The target is the Ecp2 effector protein domain-containing protein from Aspergillus: MRLSLITLFAAPFAAMTSAHTVNCWGKALHPEKNDLETIIRYVNKRIAIAKEAGTWINEVIHPNSCVYIACVKDLAISVRACNIGKQTIRPSLQNVANTMNVILNDCTEEYDGKKVSGGVVDHPDGYQLIVQEDDTCKY

The starting antibody Fv, with heavy (H:) and light (L:) chains each numbered sequentially, is: VH: EVQLQQSGAELVRAGSSVKMSCKASGYTFNSYLMNWVKQRPGQGLEWIGYIFPGNGHTKYNEKFKGKTTLTVDKSSSTAYMQLRSLTSEDSAVYFCARFDLRDELLGFEYWGQGTTLTVSS VL: DIQMTQTTSSLSASLGDRVTISCRASQDVEGFLNWYQQKPDGTVSLLIYYASRLASGVPSRFSGSGSGTDYSLTISNLEQEDIATYFCQQFDKSPPTFGGGTKLEIK

Computed backbone of the complex, before any changes:
């Protein structure tokens, strides 16, 4: 009887994994790691300035649509958040920035002599984050 | 089209105060920071501070604290800058400039035409 | 405050020339470096942000480069409309600060 309690709680490697799903090989097209780091620095500065101004930034994402979180014209990289649910969602820019760091931490590798970092995260808050090569950032 | 229209040139006496305006159009006034920049001949550009019209929050360059007050009138989409205790050092062109928190572009993309202030003794 | 230095205060060049304007920060600004153009009529516009990225509508003859503390603006194939004063600005730390400017004239 008392040994069954120990057996039931002895699943340490079911240790709570993140609810997000990461795919480093999707439609990322191998953006450079340094370009993703640049985007993260930009986003972090926007968050800091908003806090200084006594406000915050939410991304408003309607069902079946995407928004650009950041799109740097000359870097050929974009970060999009796409709503994969049925209701409008409003993730904070900080929440999205944390998800970009998941790509940086989990998807950095060598490709064709360069460090690259790109992929897709399905976030439990109902958005899909896409980090990929992209030179269409025209505003 | 985004436009920042500033009030006309001012000629004022030392020791007095002046209030100049920056009327915004073509965007949601309450959603962007309004910055102010001073330009003296031969001294380049100095950032004065900003106001966020959405909540009235201000940040000042320490150099201009006590000299400058930034305000807005949300109903007219107009930002104001008041300078007090004027001296010849305050003679300059003053610009308003918009900053977009939501853009990857960390800079002042839209500027007013400038307001020239001349302080006479 | 971060001091921004443009050691060349004025510069003369001929139409069609390539000119380079230098800017030095007193500390590493991590590429958060902008360039502004002020026309003779006083109009100010953004040319370059994050050291090397062209603002919307800026001709490709303008380019920016640099990292750390040392940055430059290059104008290739100089045109009459490029007569202006050029300012660098760091946006890494508050207060954002500007260089003293470089006045470009056509000889």
């Amino acid at each position: 009887m008392r040994l069954s309690l120990i057996t039931l709680f002895a699943a340490p490697f079911a240790a709570m994994t993140s609810a997000h799903t990461v795919n480093c090989w999707g439609k990322a097209l191998h953006p450079e790691k340094n370009d993703l780091e640049t985007i993260i620095r930009y986003v972090n500065k926007r968050i800091a300035i908003a806090k200084e101004a006594g406000t915050w930034i939410n991304e408003v994402i309607h069902p079946n649509s995407c928004v650009y979180i950041a799109c740097v014209k000359d870097l050929a990289i974009s970060v999009r958040a796409c709503n994969i649910g049925k209701q409008t969602i409003r993730p904070s820019l900080q929440n999205v920035a944390n998800t970009m760091n998941v790509i940086l931490n989990d998807c950095t590798e060598e490709y064709d002599g360069k460090k690259v970092s790109g992929g897709v995260v399905d976030h439990p808050d109902g958005y899909q984050l896409i980090v990929q090569e992209d030179d269409t950032c025209k505003y | 089209e985004v436009q920042l229209q500033q009030s006309g040139a001012e000629l004022v006496r030392a020791g007095s105060s002046v209030k100049m305006s920056c009327k915004a159009s073509g965007y949601t006034f309450n959603s962007y920071l309004m910055n102010w920049v001073k330009q003296r001949p031969g001294q380049g550009l100095e950032w004065i501070g900003y106001i966020f019209p959405g909540n009235g929050h201000t940040k000042y360059n320490e150099k201009f604290k006590g000299k400058t007050t930034l305000t807005v009138d949300k109903s007219s989409s107009t930002a104001y800058m008041q300078l007090r205790s004027l001296t010849s050092e305050d003679s300059a062109v003053y610009f308003c400039a918009r900053f977009d928190l939501r853009d990857e572009l960390l800079g002042f993309e839209y500027w007013g035409q400038g307001t020239t202030l001349t302080v006479s003794s | 405050d971060i001091q921004m230095t443009q050691t060349t205060s004025s510069l003369s060049a001929s139409l069609g020339d390539r000119v380079t304007i230098s800017c030095r920060a007193s500390q590493d600004v991590e590429g958060f470096l902008n360039w502004y153009q002020q026309k003779p009529d006083g109009t100010v516009s953004l040319l370059i942000y994050y050291a090397s990225r062209l603002a919307s509508g800026v001709p490709s003859r303008f380019s920016g480069s640099g990292s750390g503390t040392d940055y430059s603006l290059t104008i290739s194939n100089l045109e009459q409309e490029d007569i202006a004063t050029y300012f660098c600005q760091q946006f890494d730390k508050s207060p954002p600060t500007f260089g003293g400017g470089t006045k470009l004239e056509i000889k």

All structures and outcomes here are computed predictions, not measurements, and real binding may differ.

What happens when H:H57->I in CDR-H2 is combined with H:L101->I in CDR-H3? The variant ranks level with the start, which remains the parent sequence, the design on which the next variant is built. H:I57 still rests against target A53 but loses the histidine's hydrogen bonds to the backbone of E52 and A53 (unprefixed residues are the target's). H:I101 behaves like leucine, touching I49 and A50 and bonding to R46 through its backbone.

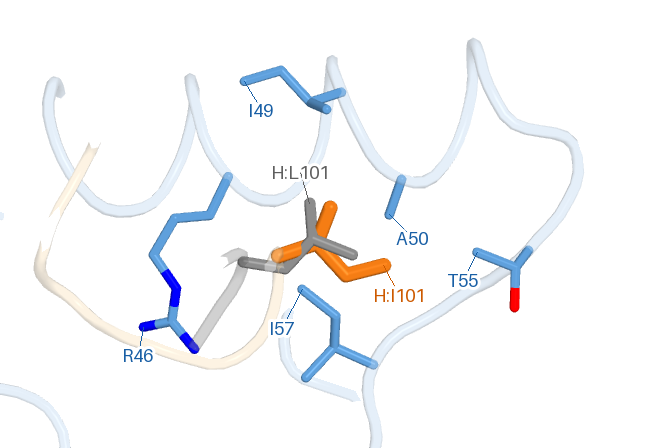
H:L101->I is shown with the old side chain in gray, the new one in orange, and target R46, I49, A50, T55 and I57 in blue. Each close-up shows one of several predicted models, with close polar atoms joined by dashes; the text follows the consensus of the predictions, so the two can differ.

How do L:F32->Y in CDR-L1 and L:Y50->W in CDR-L2 fare together? They underperform in silico and are dropped. The new rings stay on the target helix, L:Y32 against Y42 and K45, and L:W50 against T38 and Y42. Both let go of R41, however, which the phenylalanine packed against and the original tyrosine hydrogen-bonded. That loss may outweigh a new bond from the H:L106 backbone to Y42.

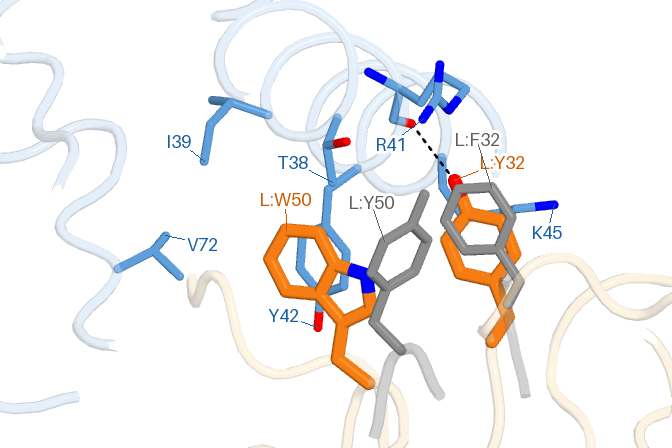
L:F32->Y and L:Y50->W appear with target T38, R41, Y42 and K45.

What comes of pairing H:L33->F in CDR-H1 with L:Y50->L? This variant ranks lower than the parent sequence. H:F33 settles against A53, which leucine only grazed, and H:L101 gains packing with R46. But L:L50 keeps only Y42, giving up T38 and the hydrogen bond to R41, while H:Y50 loses its packing with E52 and its bond to the A53 backbone. Either replacement could be responsible.

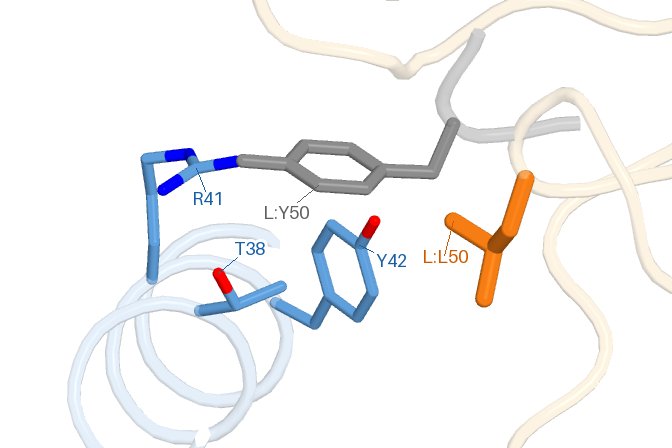
L:Y50->L is drawn beside target T38, R41 and Y42.

Do H:R102->N and H:D103->E in CDR-H3 make a difference? The ranking is essentially unchanged, and neither is kept. H:N102 hydrogen-bonds to R46 through its backbone, as arginine did, and H:E103 forms a similar bond where aspartate hardly reached R46. Main-chain bonds need no particular side chain, which may explain the tolerance.

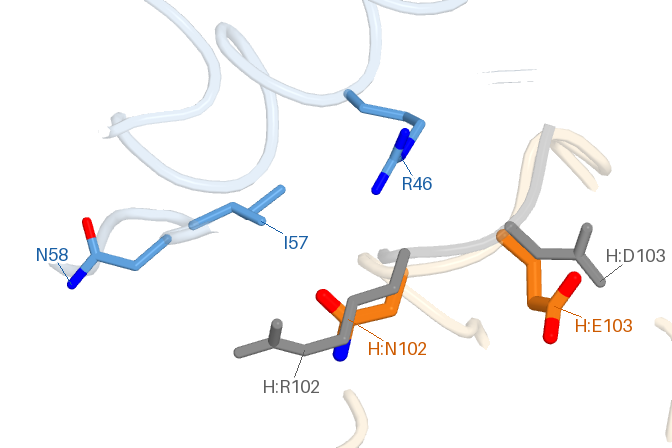
H:R102->N and H:D103->E are shown near target R46, I57 and N58.

What about H:N55->I in CDR-H2 together with H:E104->Y in CDR-H3? The pair is expected to hurt. Isoleucine touches G54 but cannot reproduce asparagine's hydrogen bonds to the backbone of A53 and G54. H:Y104 stays on Y42 and trades glutamate's contacts with V72 and the C71 backbone for K45 and I49. Other residues gain packing around I49 and A53, but H:L101 loses its bond to R46, H:Y50 its bond to A53, and H:L106 its packing with Y42. The added nonpolar contact apparently fails to compensate.

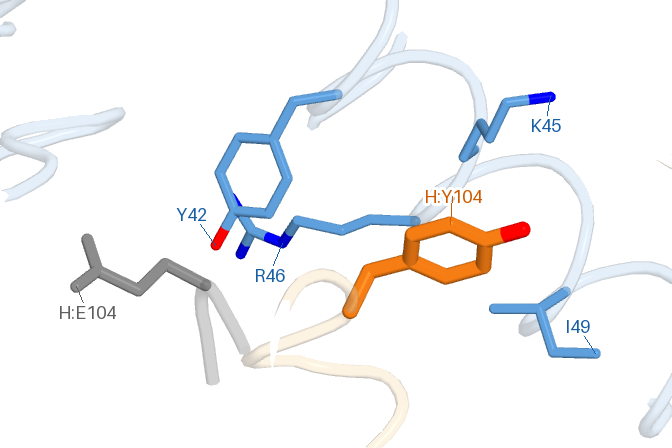
H:E104->Y is shown with target Y42, K45, R46 and I49, with the old binder overlaid on the new pose.

How does H:N55->F perform alongside H:D103->E? It is inferior by the score. H:F55 lies against T55 in place of the asparagine's bonds to A53 and G54, and H:E103 again makes a backbone bond to R46. Since H:D103->E was part of a neutral pair earlier, losing the asparagine is the likelier cause, though this variant does not isolate it.

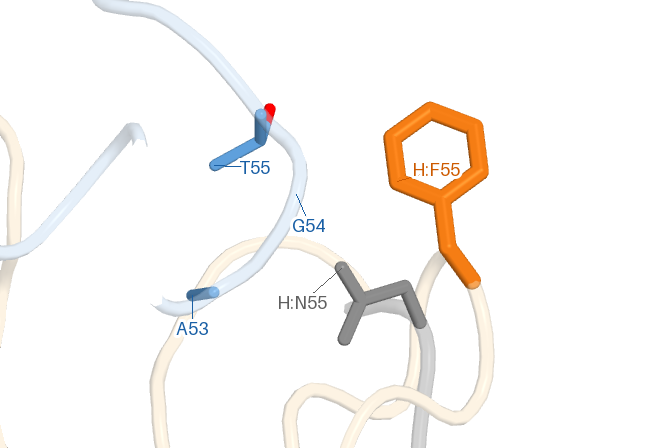
H:N55->F appears beside target A53, G54 and T55.

What does H:K59->H in CDR-H2 do on its own? It makes no clear difference in silico, so lysine stays. Lysine packs against E52 and forms a salt bridge with it, whereas histidine keeps the packing and offers a hydrogen bond. A polar partner seems to serve this glutamate about as well as a charged one.

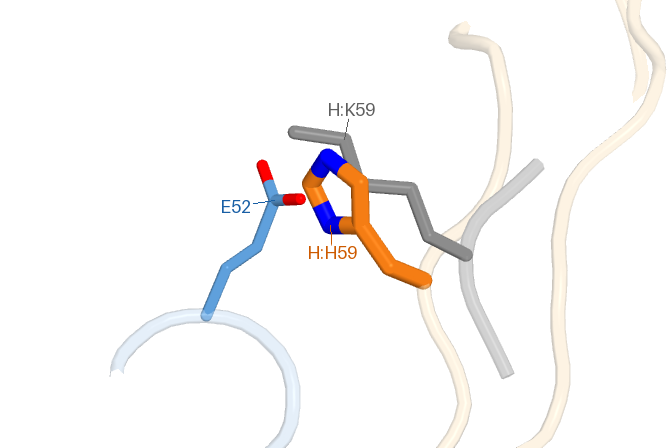
H:K59->H is drawn with target E52.

What is the effect of H:L101->K? The variant underperforms the parent sequence in silico. Leucine sits on I49 and A50 with its backbone bonded to R46, but lysine finds no stable contact with the target. H:Y50 also loses its bond to A53, and H:E104 its packing with Y42. A charged amine is costly to bury, so it probably suits this nonpolar patch poorly.

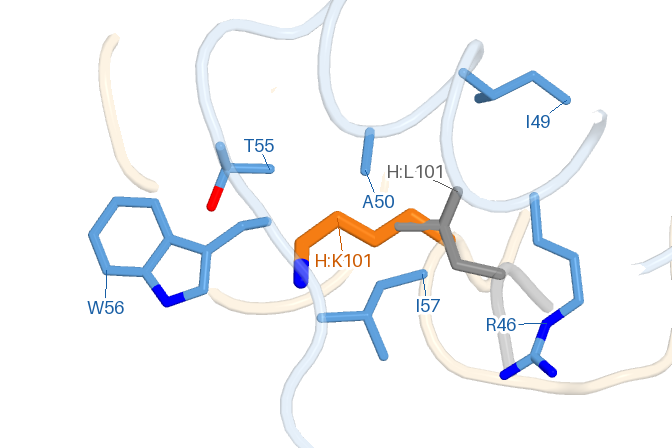
H:L101->K is shown among target R46, I49, A50, T55, W56 and I57.

And what is the effect of H:L101->F? This variant ranks higher and becomes the parent sequence. Phenylalanine preserves leucine's contacts with R46, I49 and A50 and extends to T55 and I57 in the adjoining loop, while H:F52 gains contact with A53. With isoleucine neutral in a pair and lysine unfavorable, the site appears to reward a hydrophobic side chain large enough to span helix and loop.

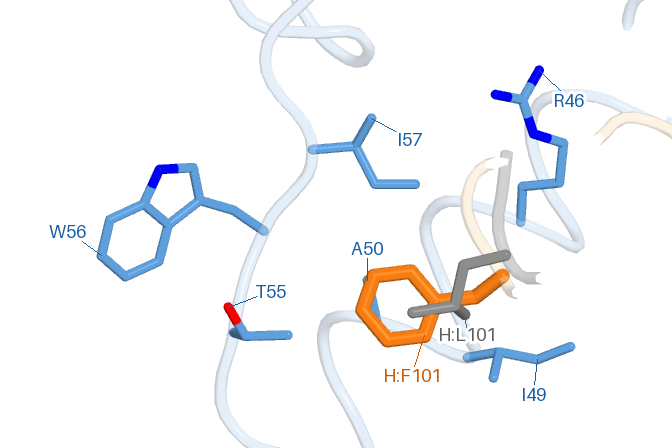
H:L101->F is shown among target R46, I49, A50, T55, W56 and I57.

Does removing a hydroxyl with H:Y50->F in CDR-H2 matter? The variant ranks about even with the new parent sequence and is not adopted. The ring still lies against E52 and A53, but the hydrogen bond to E52 disappears. Elsewhere, H:K59 stops packing against E52 and L:R53 gains a salt bridge to D74. The hydroxyl may be dispensable, or its loss may be offset.

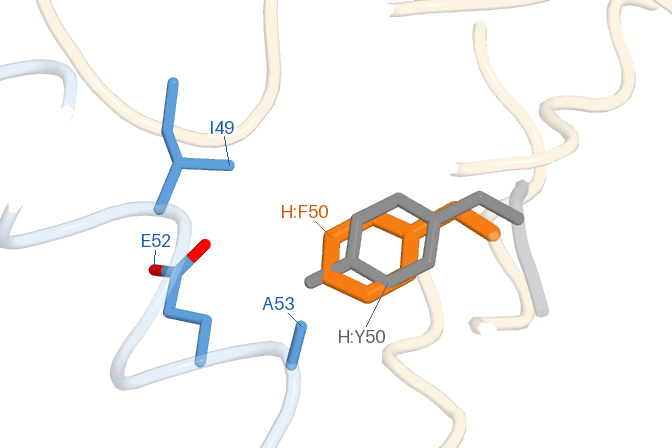
H:Y50->F appears with target I49, E52 and A53.

How does the design respond to H:F99->P in CDR-H3? It ranks far lower. Phenylalanine leans on I49, whereas proline makes no lasting contact with the target. That loss alone hardly explains so large a drop. Proline also restricts the backbone and lacks an amide hydrogen, so it may disturb the shape of the loop.

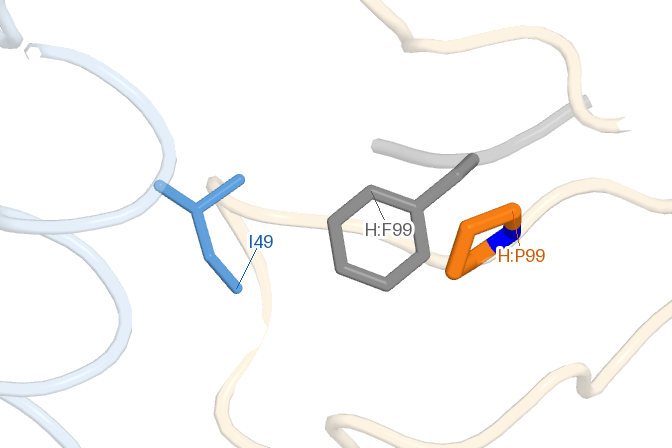
H:F99->P is drawn with target I49.

What follows from H:F52->Y in CDR-H2 plus H:R102->Q? The variant outperforms the parent sequence in silico, and both replacements are carried forward with H:F101. H:Y52 touches A53 and T55 just as phenylalanine did. H:Q102 retains the backbone bond to R46 and gives up arginine's contact with I57. These local contacts do not explain the gain. It may be indirect, since H:H57 now bonds to the E52 backbone and H:L106 reaches I49, and neither replacement can be credited alone.

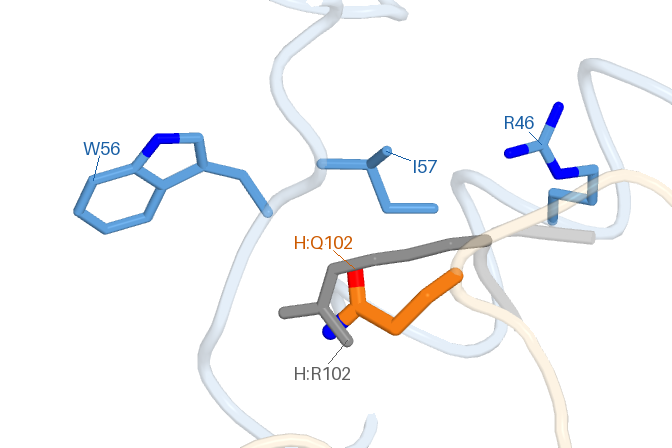
H:R102->Q is shown near target R46, W56 and I57.

What happens with H:N55->W alone? The replacement is expected to hurt and is discarded. Tryptophan only brushes A53, G54 and T55, asparagine's hydrogen bonds to the target backbone vanish, and H:L106 slips off I49. Taken with the isoleucine and phenylalanine variants, this suggests that the end of the target helix prefers a compact polar partner to hydrophobic bulk.

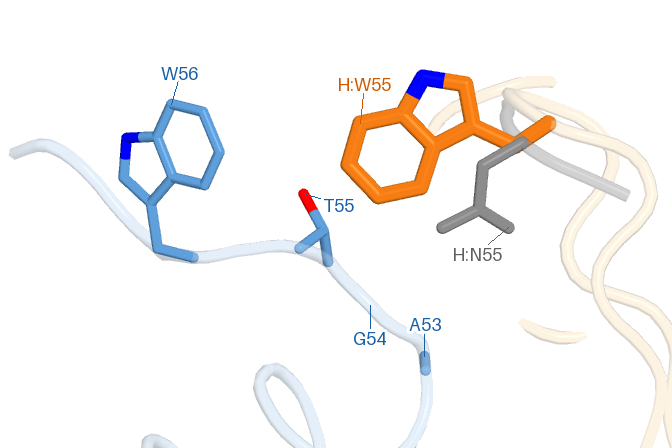
H:N55->W appears beside target A53, G54, T55 and W56.

Does H:H57->K shift the ranking? Not appreciably, and histidine remains. Lysine reproduces both the hydrogen bond to the E52 backbone and the packing against A53. Isoleucine, which lacked that bond, was also tolerated within a pair, so this position seems undemanding among side chains that touch A53.

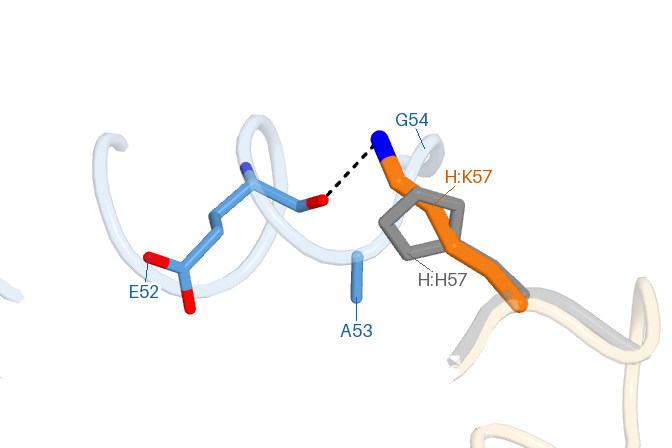
H:H57->K is drawn with target E52, A53 and G54.

How do L:E30->D in CDR-L1 and L:S94->T in CDR-L3 compare with the parent sequence? They are on a par by the score and are not retained. Marginal contacts turn into a salt bridge from L:D30 to R41 and a hydrogen bond from L:T94 to E52, but H:K59 loses its salt bridge to E52. These changes may cancel, or the new polar contacts may offer little over contact with water.

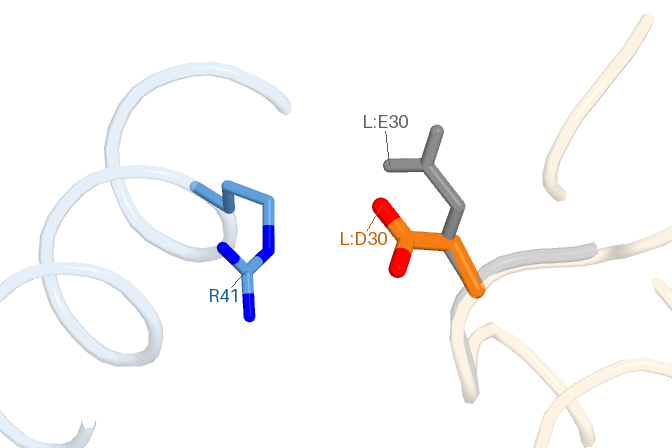
L:E30->D is shown with target R41.

What results from H:Y52->G combined with L:F32->V? The variant is far inferior by the score. Glycine has no side chain to cover A53 and T55 as tyrosine did, while valine still reaches Y42 and K45. H:L33 gains contact with A53, but H:Q102 loses its bond to R46 and H:L106 leaves I49. The contacts point more to the missing H:Y52 ring, though both replacements may contribute.

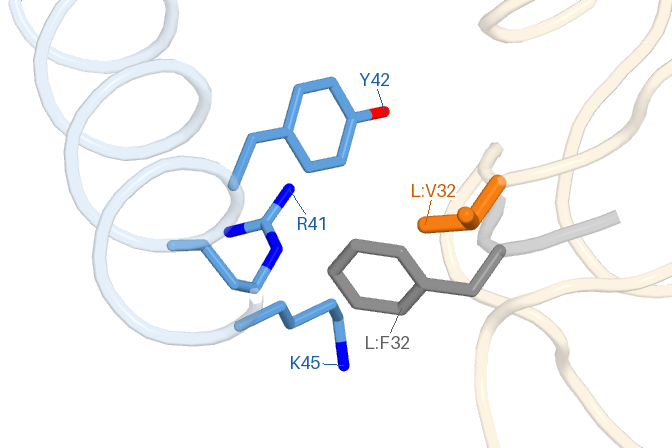
L:F32->V appears with target R41, Y42 and K45.

The best design overall carries H:F52->Y, H:L101->F and H:R102->Q, ranks higher than the start, and has a confidently predicted interface: VH: EVQLQQSGAELVRAGSSVKMSCKASGYTFNSYLMNWVKQRPGQGLEWIGYIYPGNGHTKYNEKFKGKTTLTVDKSSSTAYMQLRSLTSEDSAVYFCARFDFQDELLGFEYWGQGTTLTVSS VL: DIQMTQTTSSLSASLGDRVTISCRASQDVEGFLNWYQQKPDGTVSLLIYYASRLASGVPSRFSGSGSGTDYSLTISNLEQEDIATYFCQQFDKSPPTFGGGTKLEIK

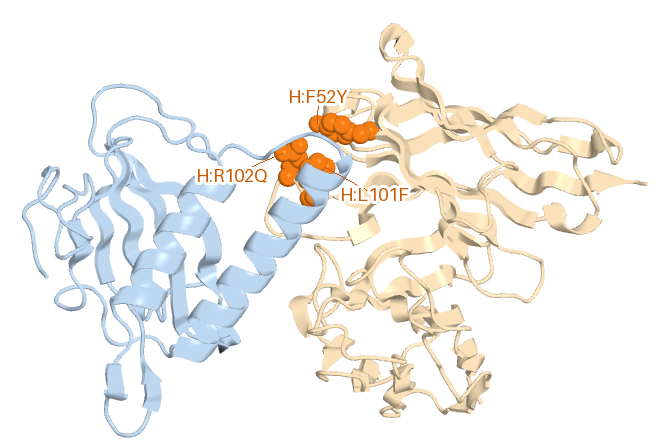
The whole final complex shows the target in pale blue, the binder in pale orange, and the side chains that differ from the start as orange spheres.

The predictions favor a binder that covers the target helix from T38 to A53 and reaches the loop beyond it. The clearest preferences are for phenylalanine at H:101, spanning I49, A50, T55 and I57, for phenylalanine at H:99 against I49, and for a small hydrogen-bonding residue, asparagine, at H:55. They also favor keeping rings at H:52 over A53 and T55 and at L:32 and L:50 around Y42, although that evidence comes from paired replacements, as does the benefit of H:Y52 with H:Q102.

Around this core, the modelled interface holds R46 through the CDR-H3 backbone and K45 through hydrophobic H:L106 and acidic L:D92, neither of which is varied. There is more latitude near E52 and A53, where H:50 accepts phenylalanine, H:57 lysine and H:59 histidine without clear gain or loss. The predictions disfavor lysine at H:101, proline at H:99, hydrophobic bulk at H:55, and removing the rings at H:52 and L:32 together.